Tuning an antibody Fv against an archaeal DUF3194 protein

The target is a DUF3194 domain-containing protein, or possibly one domain of it, from an unclassified Candidatus Bathyarchaeota archaeon. The site is a helical surface where charged side chains surround a few hydrophobic ones. All structures and binding effects here come from computation and are not experimental findings.

Target sequence: MRKMRLTYEQLERLCEIAEEAARRYITSRIPKRRISDISISVDSMDSETLNLRVDVEVRLSPVLRYVDVEELVKGAVNAAFKTAEDYLREISCHSRQSNP

Starting Fv: VH: EVQLQESGPSLVKPSQTLSLTCSVTGDSITSDDWSWIRKFPGNKLEYMGYIDSSGGTYYHPSLKSRISITRDTSKNQHYLQLSSVTTEDTATYYCANLYRDYWGEGTLVTVSA VL: DIVLTQSPATLSVTPGDSVSLSCRASQSVSFLLHWYQQKSHESPRLLIKYIDLLRSGIPSRFSGSGSGTDFTLSINSVETEDFGMYFCQQDKSAPYTFGGGTKLEIK

A model of the two together, with the target as the first chain:
Amino acid sequence: MRKMRLTYEQLERLCEIAEEAARRYITSRIPKRRISDISISVDSMDSETLNLRVDVEVRLSPVLRYVDVEELVKGAVNAAFKTAEDYLREISCHSRQSNP
Amino acid sequence: EVQLQESGPSLVKPSQTLSLTCSVTGDSITSDDWSWIRKFPGNKLEYMGYIDSSGGTYYHPSLKSRISITRDTSKNQHYLQLSSVTTEDTATYYCANLYRDYWGEGTLVTVSA
Amino acid sequence: DIVLTQSPATLSVTPGDSVSLSCRASQSVSFLLHWYQQKSHESPRLLIKYIDLLRSGIPSRFSGSGSGTDFTLSINSVETEDFGMYFCQQDKSAPYTFGGGTKLEIK
Repeated sequence: MRKMRLTYEQLERLCEIAEEAARRYITSRIPKRRISDISISVDSMDSETLNLRVDVEVRLSPVLRYVDVEELVKGAVNAAFKTAEDYLREISCHSRQSNP
Repeated sequence: EVQLQESGPSLVKPSQTLSLTCSVTGDSITSDDWSWIRKFPGNKLEYMGYIDSSGGTYYHPSLKSRISITRDTSKNQHYLQLSSVTTEDTATYYCANLYRDYWGEGTLVTVSA
Repeated sequence: DIVLTQSPATLSVTPGDSVSLSCRASQSVSFLLHWYQQKSHESPRLLIKYIDLLRSGIPSRFSGSGSGTDFTLSINSVETEDFGMYFCQQDKSAPYTFGGGTKLEIK
């Protein structure tokens, strides 16, 4: 139930860990050699109210025809939001972190 | 309150499979990721792997041929199996949730002839 | 593997001293560097997450700093309950790794 204003550095950190969490989710399940392309971006849509957008796109080697790419991407997005929530919880214990 | 407790044999012979149970109370194991970490004599810590909320696993590459982490959601337990052990696998084994900083008490497993 | 090198291996101090413990990474871990404490006969406990975010319930005499590859845990005015092992840990790149630890002991 807390409103908080993130500093630019905190927002950059939030976006970085969300992106890394999504990447980690994918690469822990799919061998690196079987991933043709992976694109992950995390953006804040509003600096006054935290509103994250997470976009994940993955292309896999054809030999992985049994992999449900849509479910893989959904899991990666969920991992990103879970990590973002954890980070926000950590910085909420330091309410003074809402300054400059 | 979330509590984690490791259980299993404290002595295992070389070449056998080490099997440990982590019992979790106060939270569902399907709501988060659950890890195994071990501490060797000499205070070195090693992250062994985890099982996530969907049952997917991650294993340390050096252990990948020997390690298995599984779960039984009806018992709210997850399990570590480490095959073909040697005396170098002697360590205190912890189950943990690193995101929430939940740790079991640890269990010493000695691998000895 | 990202190697985390902690120094010194042992630090002997008198209560009231202020100390700094070093952790250096073999390659950048960005800000994904965390500090754990482990006292004798206890499980590890998270002190600081993401370089400098002090966990709830941890005394304010603990602080963290650094970036990229070079990190420091500082304890201002060490108390008797602070003696034990301190580990840094990274989860930037798999496999996740811990540092070798620094033992903080009474002089």

Antibody residues carry HC or LC, for heavy or light chain, and are numbered sequentially along each chain; unprefixed residues are the target's. Each variant is built on and compared with the template, the best design so far.

We begin with LC L32F in CDR-L1, where the leucine rests against I17. Predicted binding is better than that of the starting design. The phenylalanine reaches I17, E20, R24 and T83, while LC Y50 gains a backbone hydrogen bond to R13 and LC D91 a salt bridge to R24. The broad ring probably fills space that leucine leaves open. This becomes the template.

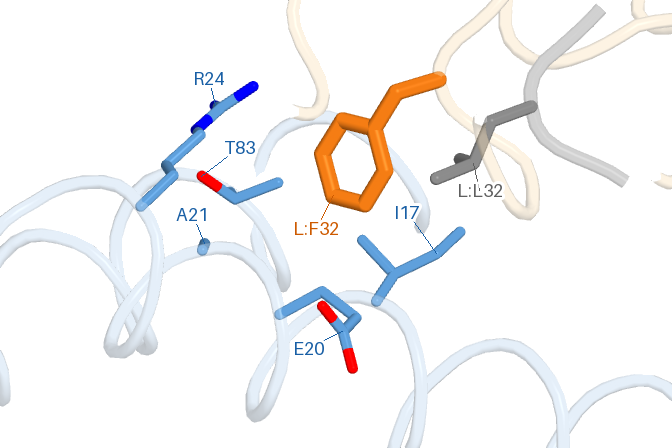
LC L32F beside I17, E20, R24 and T83, with the old side chain gray, the new one orange and target residues blue. Here and below, any dashes link polar atoms that lie close in one sampled model; the text goes by what most predictions agree on, which may be fewer bonds.

Next is HC Y99M + LC L53I. The CDR-H3 tyrosine hydrogen-bonds to R24 and T83 and lies against K82 and D86; the CDR-L2 leucine touches Y87, E90 and I91. Modelled binding improves greatly. Methionine keeps only the packing on K82 and D86, and isoleucine only E90 and I91, but LC K49 gains a salt bridge to E90 and LC L54 meets H94. The Fv may seat better, though neither mutation can take sole credit. Both are carried forward.

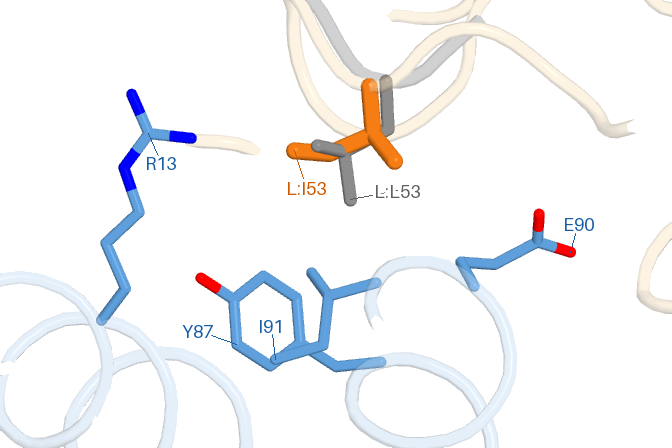
LC L53I with R13, Y87, E90 and I91.

HC M99L replaces that methionine, which sits against K82 and D86. Predicted binding deteriorates sharply, and methionine stays. Leucine touches the same two residues, and only the LC L54 contact with H94 goes, so the contacts hardly explain the drop. Perhaps an unbranched, flexible side chain fits here more easily.

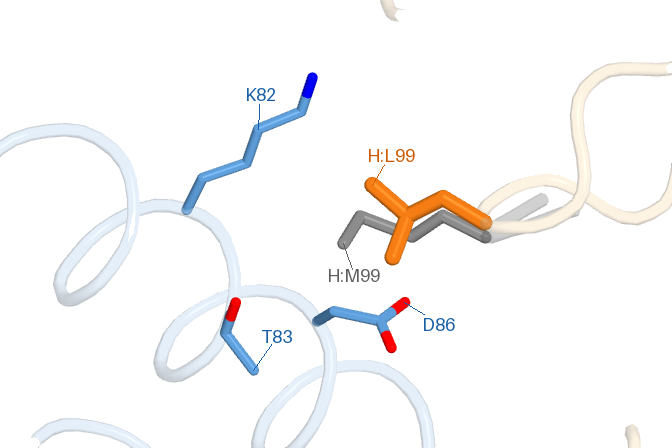
HC M99L with K82, T83 and D86.

In CDR-H2, HC D52N + HC S53D changes an aspartate paired with R29 and a serine with no steady contact. The model estimates much diminished binding. Asparagine only grazes R29, the new aspartate finds no partner, and the pose shifts. LC F32 and LC K92 pick up E16, but the links from HC D33 to K82, HC Y50 to R29 and LC F32 to R24 disappear. Moving the charge one position along apparently cannot replace the salt bridge.

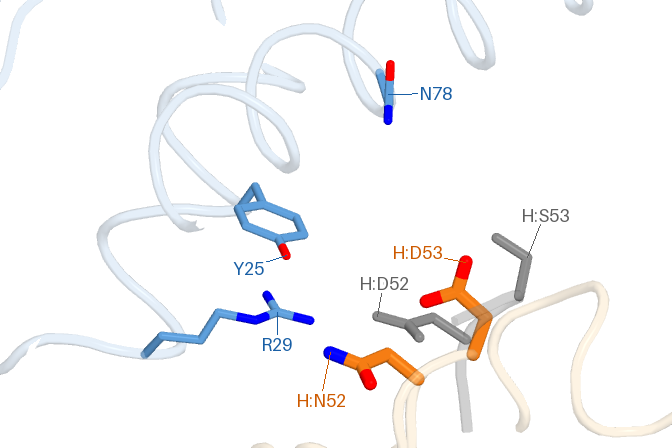
HC D52N + HC S53D with Y25, R29 and N78.

LC F31Y + LC Y96D alters two rings, the first lying across R13, E16 and I17, the second against R24 in its place on CDR-L3. Predicted affinity falls steeply, and no reliable pose emerges. Burying a hydroxyl or losing the ring beside R24 could each be responsible.

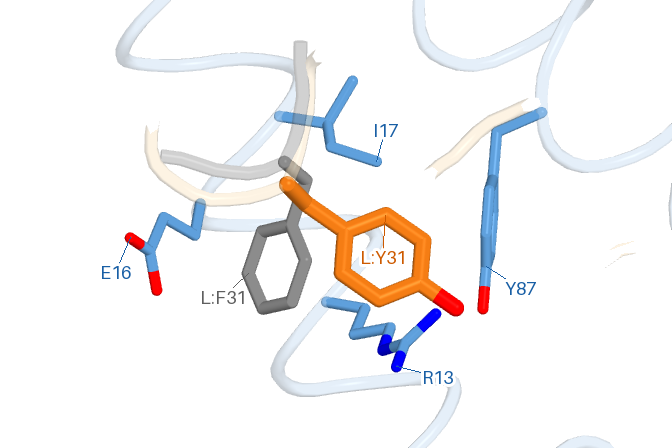
LC F31Y laid onto the template's pose, with R13, E16, I17 and Y87.

HC D52Q + HC M99D revisits the salt bridge to R29 and the packing on K82 and D86. Computed binding deteriorates badly. Glutamine hydrogen-bonds to R29 and aspartate pairs with K82, while LC K49 loses its bridge to E90. A neutral partner may hold R29 less well, and the new carboxylate may be repelled by D86; the two effects cannot be separated.

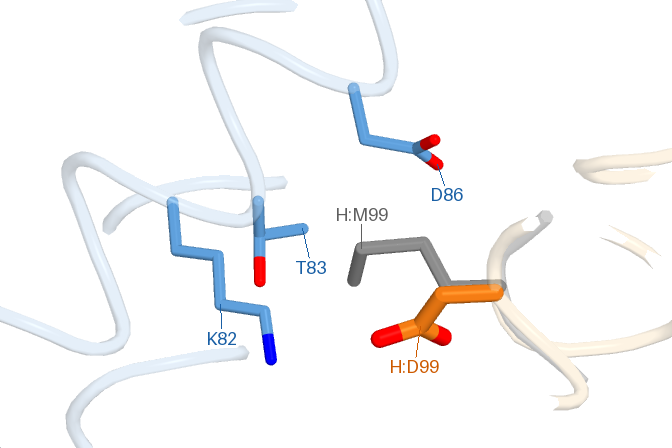
HC M99D with K82, T83 and D86.

HC D33R reverses the charge of a CDR-H1 residue that forms a salt bridge with K82. Predicted binding is far worse than the template's, and the complex cannot be placed with confidence. A long cation facing a lysine plausibly brings both repulsion and crowding.

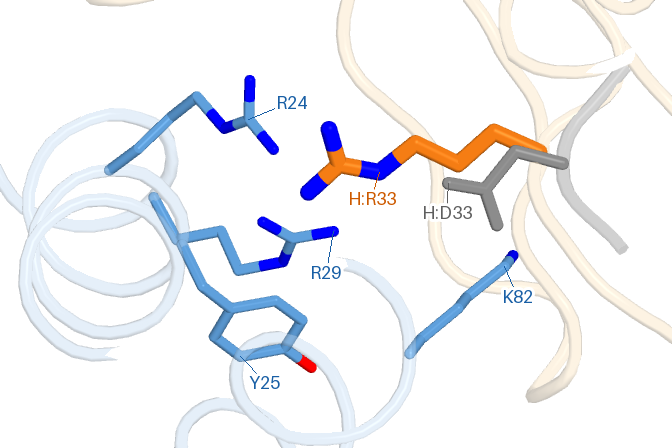
HC D33R laid onto the template's pose, with R24, Y25, R29 and K82.

HC Y58V changes a CDR-H2 tyrosine that by now only brushes S28. With this mutation, modelled binding improves. Valine packs against both S28 and R29, suggesting that a compact side chain nestles closer to the helix than the ring can. This is the new template.

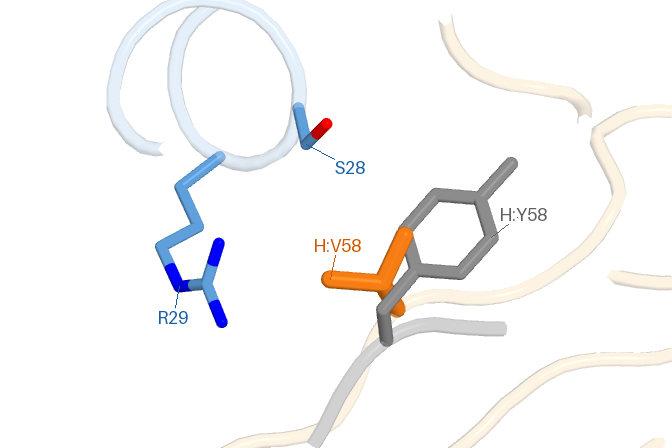
HC Y58V with S28 and R29.

Nearby, HC Y50E replaces a tyrosine hydrogen-bonded to R29. Predicted binding drops heavily. Despite its complementary charge, glutamate scarcely reaches R29, and packing is lost between LC F32 and T83 and between LC Y50 and D86. The tyrosine's reach and bulk seem to matter more than charge.

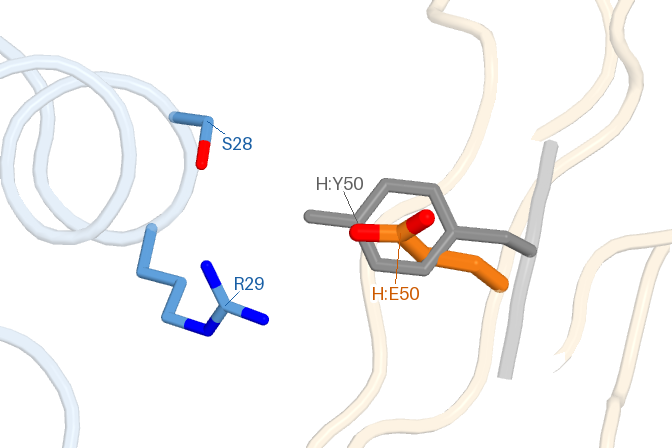
HC Y50E with S28 and R29.

LC A94Q lengthens a CDR-L3 residue that touches S28. The model estimates essentially unchanged binding, so the template stands. Glutamine still touches S28, and LC F32 trades T83 for A21. There appears to be room here, but little to gain.

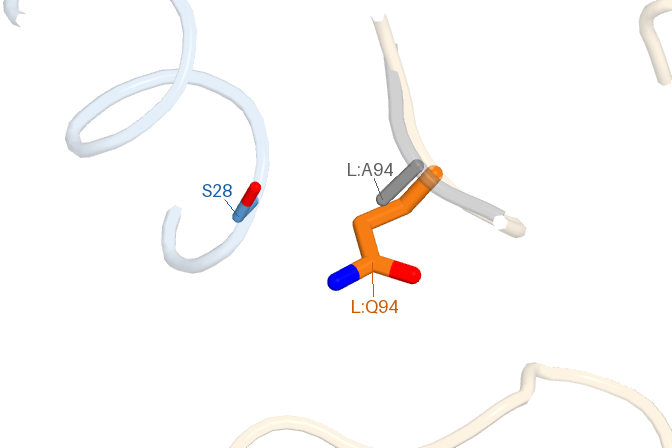
LC A94Q with S28.

LC Y50L removes a CDR-L2 tyrosine that packs against I17, D86 and Y87, hydrogen-bonds to D86 and makes a backbone hydrogen bond with R13. Predicted affinity falls a long way, leaving no trustworthy pose. Leucine has neither the flat ring nor the hydroxyl, and probably cannot span the two helical segments.

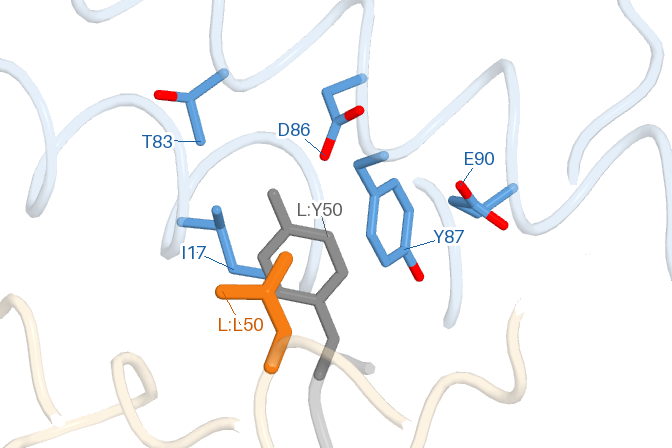
LC Y50L with I17, T83, D86, Y87 and E90.

LC F32T shrinks the ring that covers I17, E20, R24 and T83. Computed binding weakens. Threonine retains only I17. LC K92 and LC Y96 gain hydrogen bonds to R24 and LC I53 reaches H94, but the salt bridges from LC D91 to R24 and LC K92 to E20 go, as does LC Y50's packing on D86. As with leucine, a smaller side chain seems to leave this spot underfilled.

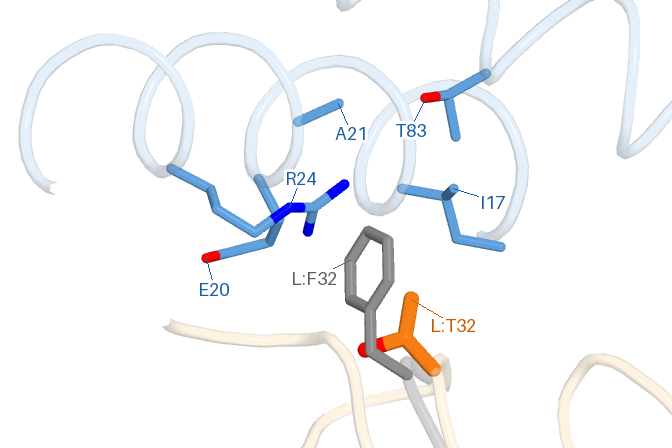
LC F32T with I17, E20, A21, R24 and T83.

LC Y50P + LC D91S changes the tyrosine spanning R13, I17, D86 and Y87, along with the aspartate holding R24 by a salt bridge and a backbone hydrogen bond. Predicted binding is far below the template's, with no dependable pose. Given the leucine result, losing the tyrosine may be enough, so the serine's share is unknown.

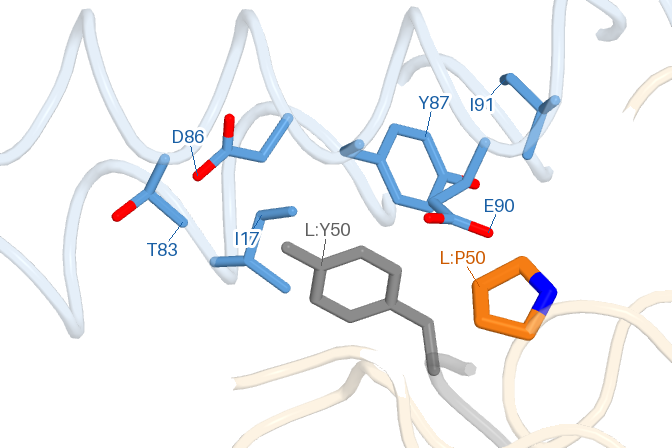
LC Y50P with I17, T83, D86, Y87, E90 and I91.

HC D32S, in CDR-H1, removes an aspartate that paired with K82 at the start but now hardly touches it. Modelled binding is about the same, and the template is kept. Serine makes no steady contact, so this charge looks dispensable.

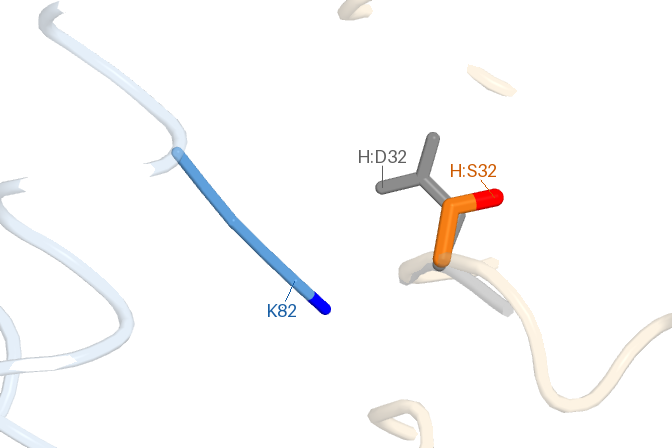
HC D32S with K82.

LC L54Q alters a CDR-L2 leucine in marginal contact with H94. Predicted binding holds steady, and the mutation is not adopted. The new residue makes a backbone hydrogen bond with H94, which probably counts for little at the rim of the interface.

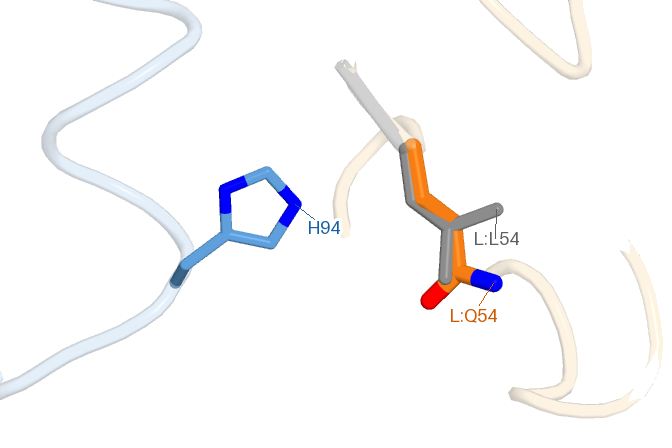
LC L54Q with H94.

HC Y50N + LC F32P replaces the tyrosine bonded to R29 and the ring over I17, E20, R24 and T83. The model estimates weaker binding. Asparagine makes no steady contact, and proline only skims I17 and E20. LC S30 switches its hydrogen bond from E16 to E20, and LC K92 and LC Y96 bond to R24, but LC D91 loses its salt bridge and LC Y50 its packing on D86. Either lost ring could account for the decline.

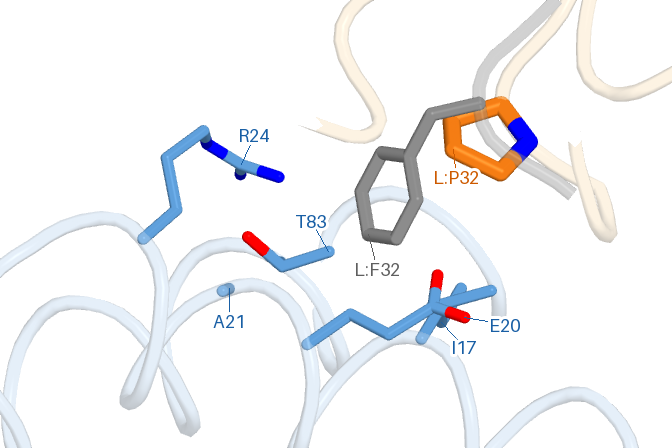
LC F32P with I17, E20, A21, R24 and T83.

The best design overall is therefore HC Y58V + HC Y99M + LC L32F + LC L53I, with a confidently modelled interface and predicted binding far better than at the start.

Final Fv: VH: EVQLQESGPSLVKPSQTLSLTCSVTGDSITSDDWSWIRKFPGNKLEYMGYIDSSGGTVYHPSLKSRISITRDTSKNQHYLQLSSVTTEDTATYYCANLMRDYWGEGTLVTVSA VL: DIVLTQSPATLSVTPGDSVSLSCRASQSVSFFLHWYQQKSHESPRLLIKYIDILRSGIPSRFSGSGSGTDFTLSINSVETEDFGMYFCQQDKSAPYTFGGGTKLEIK

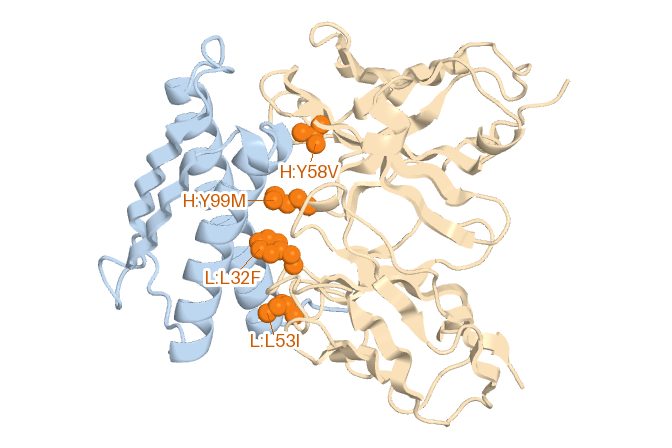
The final complex, target pale blue and Fv pale orange, with side chains that differ from the start as orange spheres.

For this target, the predictions favor aromatic cover around I17: phenylalanine at LC 32 and tyrosine at LC 50, with LC F31 alongside and LC Y96 against R24, though those last two were only changed together. On the heavy chain they favor HC Y50 and HC D52 as partners for R29, a compact valine at HC 58, and methionine at HC 99 against D86, adopted together with isoleucine at LC 53.

Salt bridges surround this core in the final model, from LC D52 to R13, LC D91 to R24, LC K92 to E20, LC R55 to E90 and LC K49 to D86 and E90, although none was tested alone. HC 32, LC 54 and LC 94 tolerate the polar replacements tried. The predictions argue against shrinking the rings at LC 32, LC 50 or HC 50, putting leucine at HC 99 or arginine at HC 33, and assuming that an opposite charge can stand in for a side chain that fits.